Side-chain replacements in a minibinder for holo-[acyl-carrier-protein] synthase

The target is holo-[acyl-carrier-protein] synthase from Alphaproteobacteria.

Target sequence: MIIGIGTDMTVTARIEASCQRLGNRFLDRIFTSAEQSESITRGSRRMDFLASRFAAKEAVWKAINADRQAVIALNEIEILPDPSGAPKVTLYGSALNVARAKGLKNWQIDISLSDESGLALAFVVFSAP

Starting binder sequence: MSNKELTKELMELFKDFMKVMKKMMKEMAKKGEPPDPEDIKSLKEMEEKFMEKAEELIKENNQ

Predicted complex (target, then binder):
Amino acid sequence: MIIGIGTDMTVTARIEASCQRLGNRFLDRIFTSAEQSESITRGSRRMDFLASRFAAKEAVWKAINADRQAVIALNEIEILPDPSGAPKVTLYGSALNVARAKGLKNWQIDISLSDESGLALAFVVFSAP
Amino acid sequence: MSNKELTKELMELFKDFMKVMKKMMKEMAKKGEPPDPEDIKSLKEMEEKFMEKAEELIKENNQ
């Protein structure tokens, strides 16, 4: 059963501006330490990577929290590449609790990411058997 | 259809939507920077239309 879907569009320049204005306060509030470390390996593509993860986190948040009842921090939603390079979503804290409450033992998140010309886009399907 | 089949169909719908969005972004980039507010509004309207179609597909499968 599909429980929820979510999408988000993030302009990379918005993320870059937030990083310039707020520095580590912005990064630590939104991104996990693992995501921040991975972003550094991306060199000139660092801001594209962060915008992609911001869009992914927002899409996941919308998919699992469609009734908007839970307080979920975006750094509780982690998106990192698996060994094949595909995006893997890991949930922590309140995000994990919400997914378990709505999706029971066998909840699943499927995600697709894309970027182009300073735009990051994400689509998420939240489901359970 | 099954949950897996519906998920695949939604992801295919998203891929088609992404092709349109990428084309629009490339055309907007030719105008120079930054994107004007009307261009951003057009992109957001396309995102909303995609979500409406995705939600309709889910509803049709549940009937």

All structures and binding outcomes here are computed, not measured.

Problem: Say whether arginine in place of the binder's Lys22 hurts or helps binding.

Solution: Neither, by prediction. Like lysine, arginine is long and positive, and it keeps the hydrogen bond to target Ser114 and the contact with target Glu116. The starting sequence remains the working design.

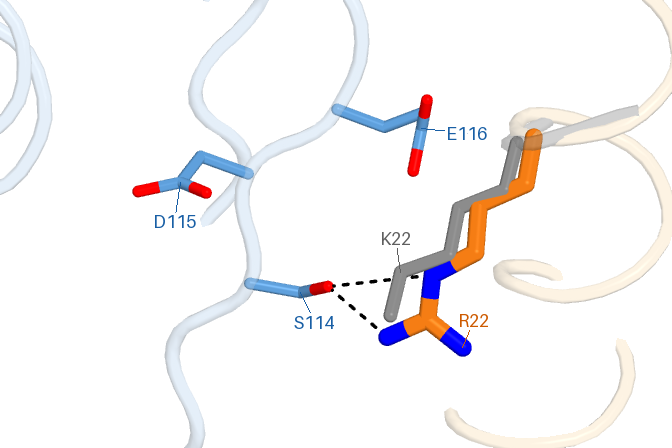
Arginine in place of Lys22 near target Ser114, Asp115 and Glu116, with the old side chain gray, the new one orange and target residues blue. Only one of the repeated predictions is pictured each time, with dashes for its possible hydrogen bonds; the description keeps to bonds found in a majority of the models.

Problem: Suppose asparagine stood in place of the binder's Thr7. Would binding become poorer?

Solution: Yes, it is predicted to. Threonine, in the first helix, rests against target Asp110 and Val125. Asparagine hydrogen-bonds to Asp110 and still touches Val125, but binder Leu10 loses Val125. The new bond may not repay the extra polarity beside a hydrophobic patch. Thr7 stays.

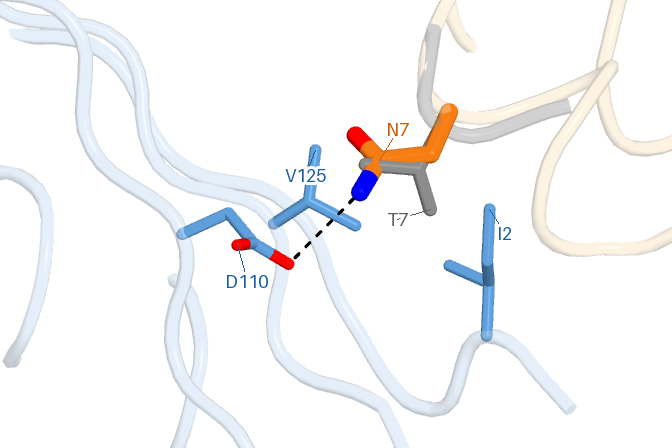
Asparagine in place of Thr7, with target Ile2, Asp110 and Val125.

Problem: Would isoleucine in place of Leu10, together with tyrosine in place of Glu47, make the binder better?

Solution: Probably not; the mutant looks far worse. Binder position 10 trades target Phe123 and Val125 for Ile2. In the second helix, tyrosine keeps target Thr7 and reaches Met9, but lacks glutamate's hydrogen bond to the Asp8 backbone. Contacts with target Asp110, Ile111 and Leu121 vanish elsewhere. Either replacement could be responsible, and neither is kept.

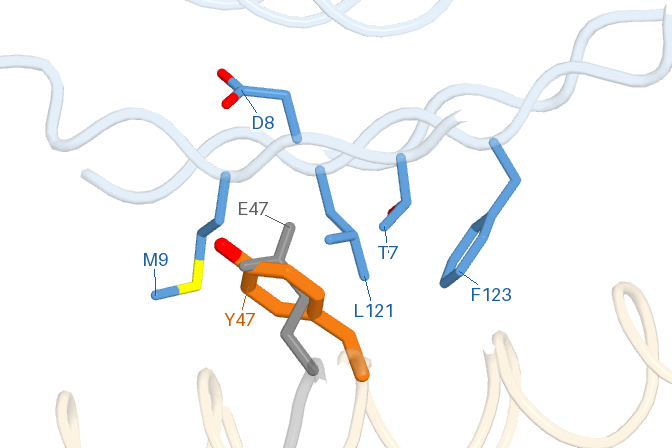
Tyrosine in place of Glu47, with target Thr7, Asp8, Met9, Leu121 and Phe123.

Problem: Evaluate tryptophan in place of the binder's Glu47: better binder, worse binder, or equivalent?

Solution: A far worse binder, as modelled. Tryptophan gives up the bond to the target's Asp8 backbone, yet hydrogen-bonds to target Thr7 and touches Asp8, Met9 and Leu121. These contacts do not explain the drop, though the ring may be too bulky to sit comfortably. The mutant is discarded.

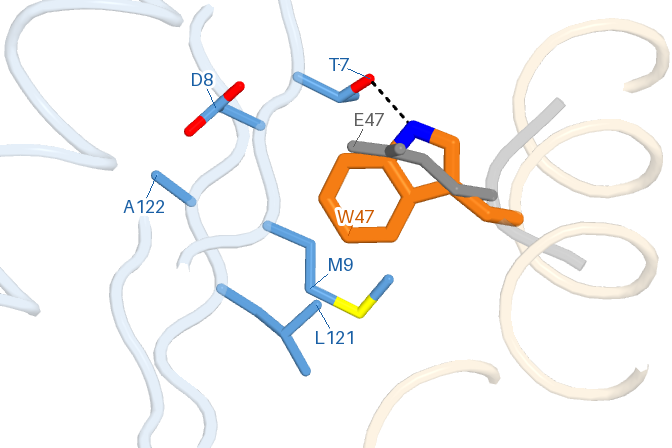
Tryptophan in place of Glu47, with target Thr7, Asp8, Met9, Leu121 and Ala122.

Problem: Does isoleucine in place of the binder's Phe50 weaken binding?

Solution: Yes, the prediction is that it does. Phenylalanine reaches from the second helix to target Phe123, whereas isoleucine finds no lasting partner. Despite some new contacts elsewhere, binder Leu10 also loses Phe123, and binder Phe14 loses target Ser112 and Leu121. The ring probably fills space that a shorter, branched chain cannot. Phe50 stays.

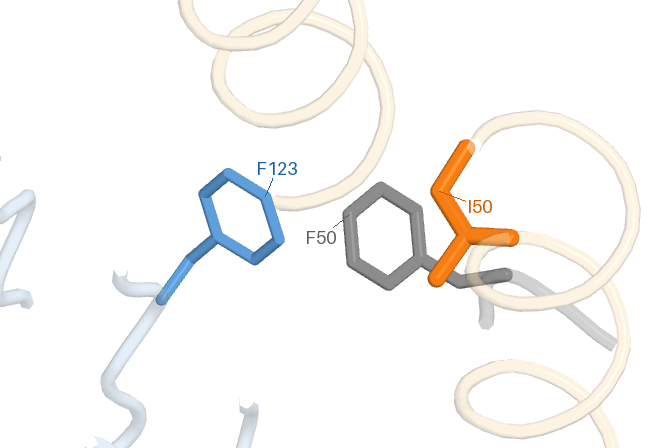
Isoleucine in place of Phe50, with target Phe123.

Problem: Say whether glutamine in place of the binder's Asn3 hurts or helps binding.

Solution: It is predicted to help. Asparagine, at the start of the first helix, only leans on target Met1. Glutamine keeps that contact and hydrogen-bonds to both the Met1 backbone and target Ser127, presumably because its extra carbon brings the amide within reach. Binder Asn62 also meets target Ile2. This mutant becomes the working design.

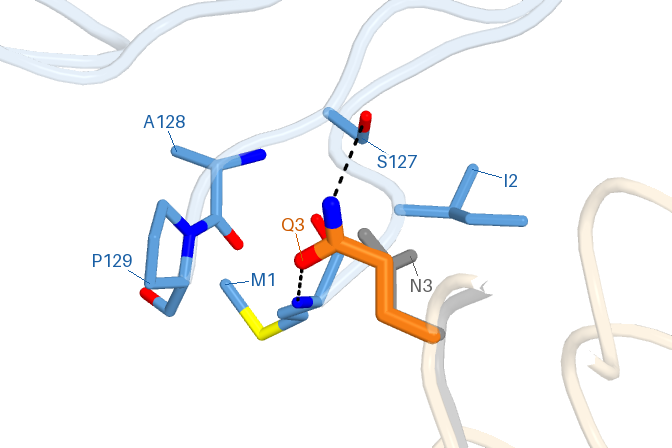
Glutamine in place of Asn3, with target Met1, Ile2, Ser127, Ala128 and Pro129.

Problem: Suppose leucine stood in place of the binder's Met51. Would binding become poorer?

Solution: Yes, in the model. Methionine spans Ile5 and Thr7 on a target strand, while leucine holds only Thr7. A longer, flexible chain seems to cover this stretch better, and Met51 is retained.

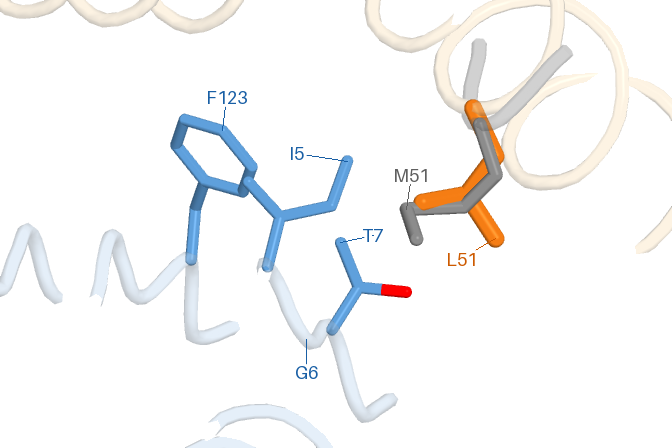
Leucine in place of Met51, with target Ile5, Gly6, Thr7 and Phe123.

Problem: Would leucine in place of Glu47 make the binder better?

Solution: Probably, yes. In the working design, glutamate only rests against target Thr7; leucine touches both Thr7 and Leu121. Binder Met25, Pro35 and Ile40 gain target Leu121, Leu119 and Val11, respectively, while some other contacts fade. Given the tryptophan result, the site appears to suit a hydrophobic side chain of moderate size. Leu47 joins the working design.

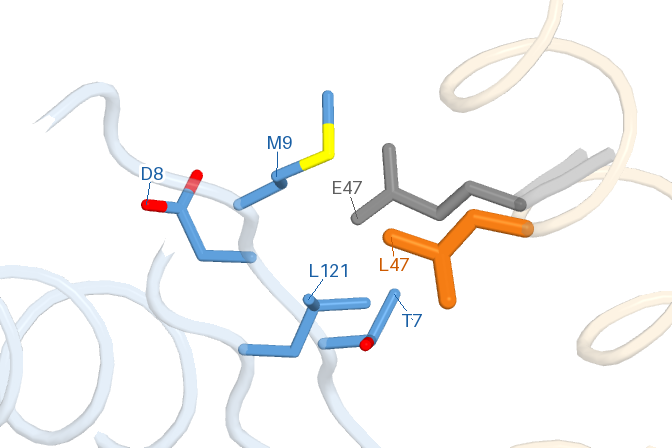
Leucine in place of Glu47, with target Thr7, Asp8, Met9 and Leu121.

Problem: Evaluate isoleucine in place of the binder's Thr7, with leucine in place of its Pro35: better binder, worse binder, or equivalent?

Solution: A better binder, by computation. Isoleucine keeps target Asp110 and exchanges Val125 for Ile2. Leucine, in the loop between the helices, touches target Leu119 as proline did, and binder Ile40 loses target Val11. Better hydrophobic packing is plausible at either site, so the credit cannot be divided. Both enter the working design.

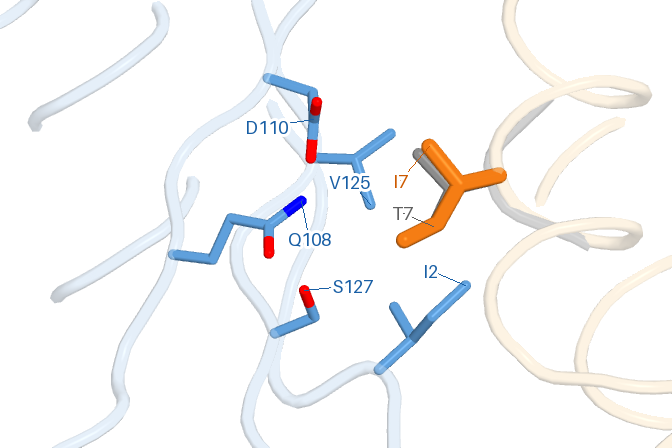
Isoleucine in place of Thr7, with target Ile2, Gln108, Asp110, Val125 and Ser127.

Problem: Does glutamate in place of the binder's Pro37 weaken binding?

Solution: Yes, it is expected to. Neither residue holds on to the target, but binder Met25, Glu33 and Pro34 lose target Leu121, Ser117 and Ala13, respectively. Proline's rigidity at the start of the second helix may position the neighboring loop. Pro37 stays.

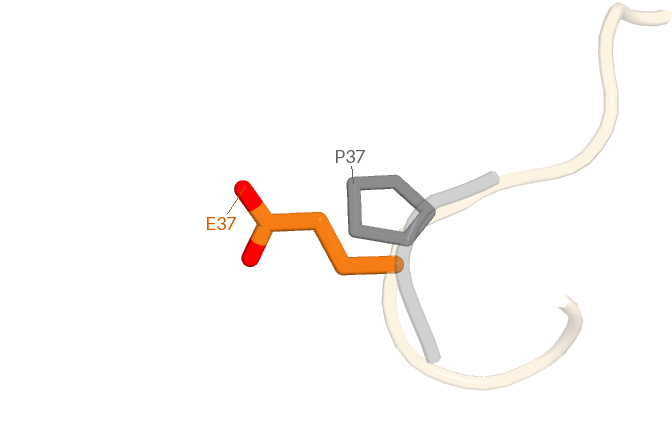
Glutamate in place of Pro37, with no target residue close enough to draw.

Problem: Say whether alanine in place of the binder's Glu9 hurts or helps binding.

Solution: Neither, in the prediction. This first-helix position has no stable contact with the target before or after, and both residues suit a helix. The working design is unchanged.

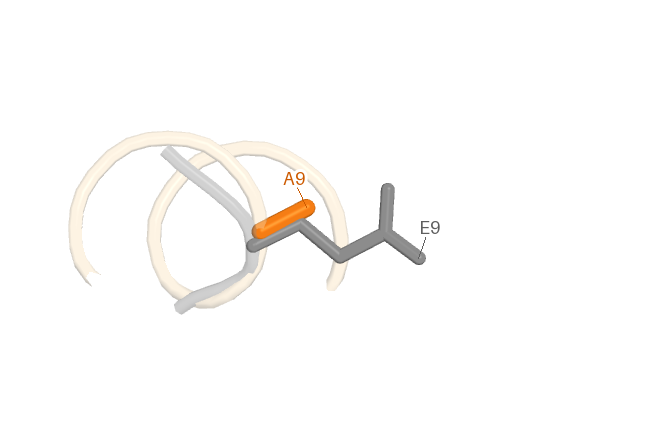
Alanine in place of Glu9, with no target residue close enough to draw.

Problem: Suppose the binder had tyrosine in place of Pro34 and lysine in place of Glu55. Would it bind more poorly?

Solution: Yes, poorer binding is predicted. Tyrosine loses proline's contact with target Ala13, and binder Glu33 leaves target Ser117. In the second helix, lysine only grazes target Ile5, where glutamate sat against it. A reshaped loop, looser helix packing or both could be the cause. Neither replacement is kept.

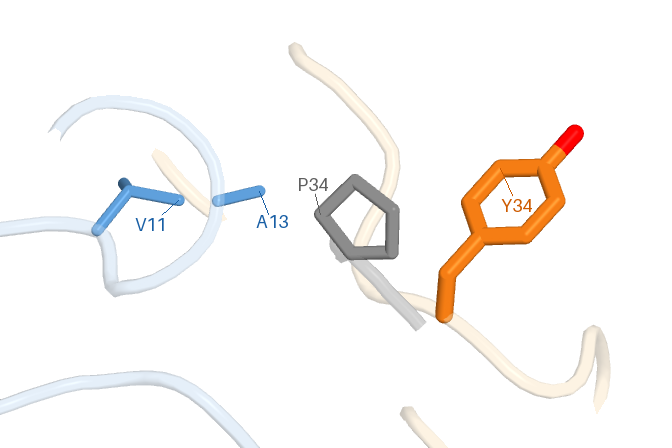
Tyrosine in place of Pro34, with target Val11 and Ala13.

Problem: Would arginine in place of Lys26 make the binder better?

Solution: Probably not; it looks unchanged. Lysine, late in the first helix, already touches target Glu116. Arginine adds a salt bridge to it, while binder Ile7 loses target Ile2. A bridge at the edge of an interface competes with water and may be worth little. Lys26 stays.

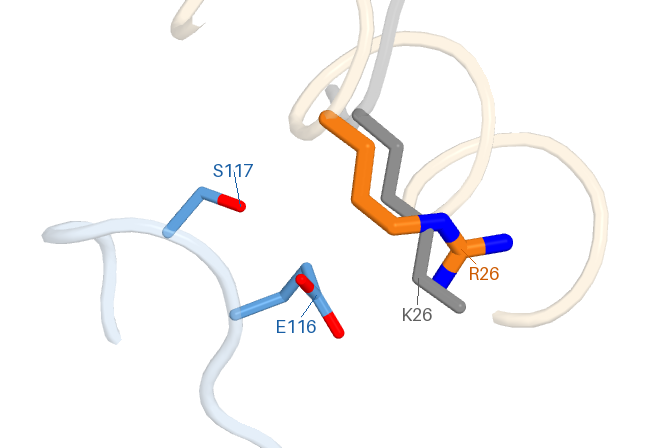
Arginine in place of Lys26, with target Glu116 and Ser117.

Problem: Evaluate lysine in place of the binder's Glu60: better binder, worse binder, or equivalent?

Solution: Equivalent, as computed. The charge reverses near the end of the second helix, where neither residue engages the target. Binder Ile7 loses target Ile2 without evident cost. The replacement is not adopted.

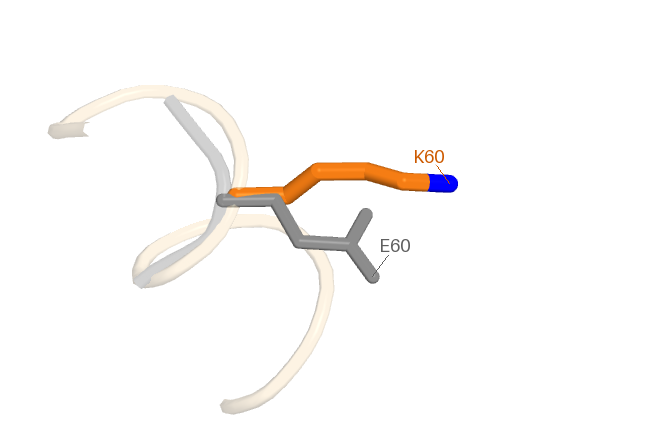
Lysine in place of Glu60, with no target residue close enough to draw.

Problem: Does valine in place of the binder's Met25, with glutamine in place of its Glu55, weaken binding?

Solution: No, predicted binding looks unaffected. The shorter valine keeps target Glu116 and Leu119 but misses Leu121. Glutamine, close to glutamate in shape, still touches target Ile5, and binder Ile40 regains target Val11. Small gains and losses may cancel. The working design stands.

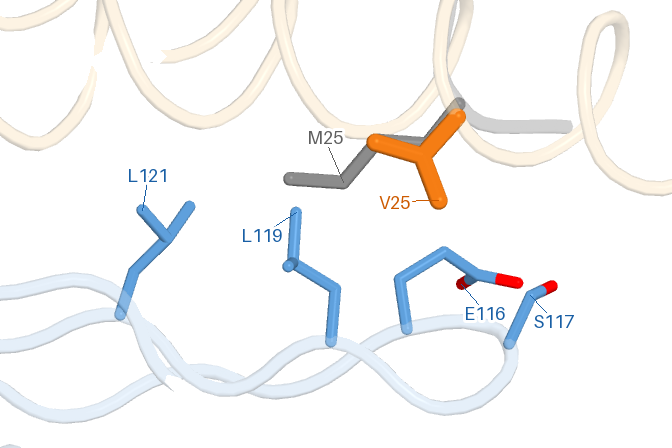
Valine in place of Met25, with target Glu116, Ser117, Leu119 and Leu121.

Problem: Say whether threonine in place of the binder's Ile7, with serine in place of its Lys26, hurts or helps binding.

Solution: The pair is predicted to hurt. Threonine keeps target Asp110 but trades Ile2 for Val125, which binder Leu10 loses. Binder Gln3 bonds to target Ser127 instead of the Met1 backbone. Serine, short and uncharged, only brushes target Glu116 and Ser117. The result fits a hydrophobic preference at position 7, but losing the lysine could also explain it. Both are dropped.

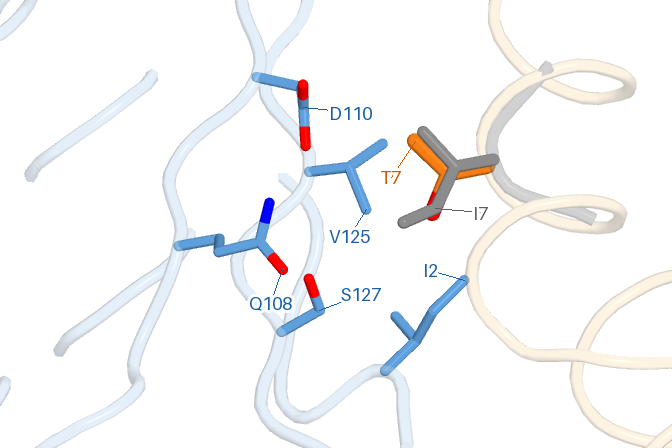
Threonine in place of Ile7, with target Ile2, Gln108, Asp110, Val125 and Ser127.

Problem: Suppose histidine stood in place of the binder's Met18. Would binding become poorer?

Solution: Yes, according to the model. Histidine keeps methionine's contacts with target Ser114 and Leu121 and hydrogen-bonds to Ser114. However, binder Lys22 loses its own bond to that serine, and the binder's loop leaves target Ser117 and Ala13. The polar ring seems to displace an existing bond while offering Leu121 a less hydrophobic partner. Met18 stays.

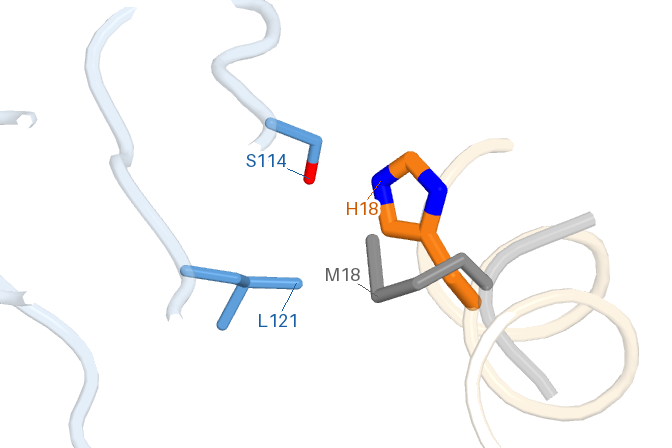
Histidine in place of Met18, with target Ser114 and Leu121.

Problem: Would arginine in place of Lys26, together with glutamine in place of Lys41, make the binder better?

Solution: Probably not; predicted binding is about the same. Arginine again forms a salt bridge with target Glu116, and position 41, in the second helix, has no regular target partner as either residue. This agrees with the result for arginine alone. Neither is carried forward.

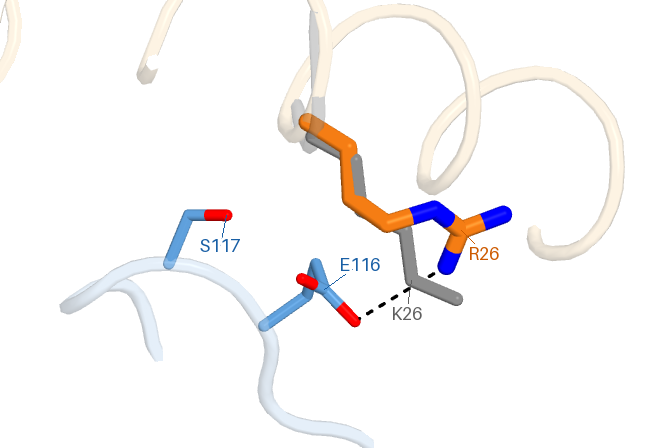
Arginine in place of Lys26, with target Glu116 and Ser117.

Problem: Evaluate leucine in place of the binder's Phe50: better binder, worse binder, or equivalent?

Solution: A worse binder, by prediction. Leucine scarcely reaches target Phe123. Binder Met11 exchanges target Val125 for Ser112, and binder Leu47 loses target Leu121. As with isoleucine, hydrophobicity alone seems insufficient without the ring's size and shape. Phe50 stays.

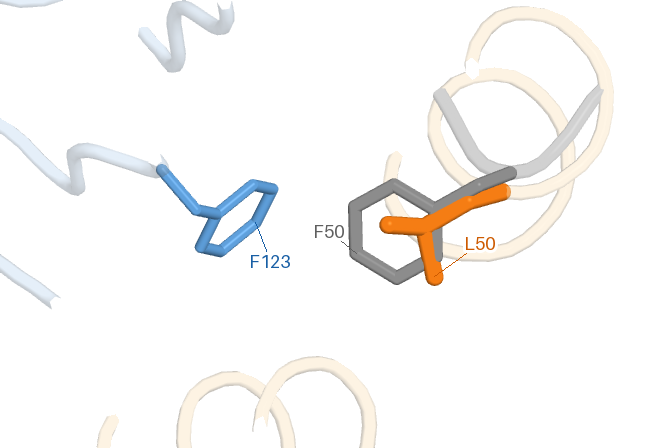
Leucine in place of Phe50, with target Phe123.

The best design overall carries Gln3, Ile7, Leu35 and Leu47. It is predicted to bind far better than the start, and its interface is modelled with confidence.

Final binder sequence: MSQKELIKELMELFKDFMKVMKKMMKEMAKKGEPLDPEDIKSLKEMLEKFMEKAEELIKENNQ

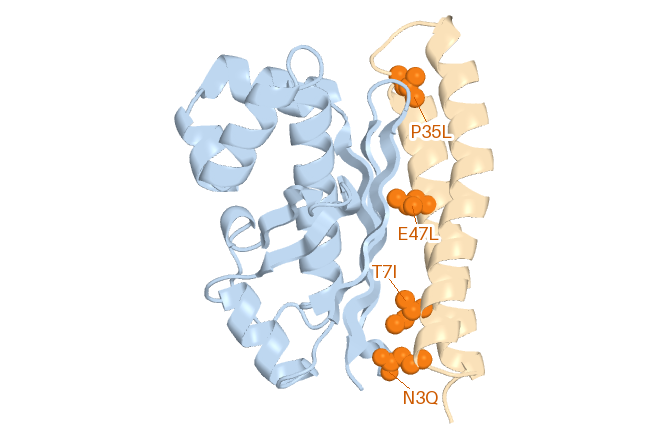
The final complex, with the target pale blue, the binder pale orange and side chains that differ from the start as orange spheres.

The predictions favor a largely hydrophobic binder face laid across the target's strands. Binder Leu10, Met11, Phe14 and Phe50 gather around target Phe123, with the aromatic ring preferred at position 50. Leu6 and Ile58 cover target Ile2, and Leu43 and Lys44 meet target Met9, though these go untested. Position 47 favors a medium-sized hydrophobic residue against target Thr7 and Leu121, and methionine fares better than the alternatives tried at 18 and 51. Ile7 and Leu35 are favored as a pair.

At the edges, the predictions favor glutamine at binder position 3, where it can reach the target's backbone, and accept lysine or arginine at 22 and 26, beside target Glu116. Positions 9, 41 and 60 tolerate the replacements tried. They argue against bulky rings at 47, smaller side chains at 50, losing Pro37, and polar replacements at 7 or 18, even when these bring a new hydrogen bond.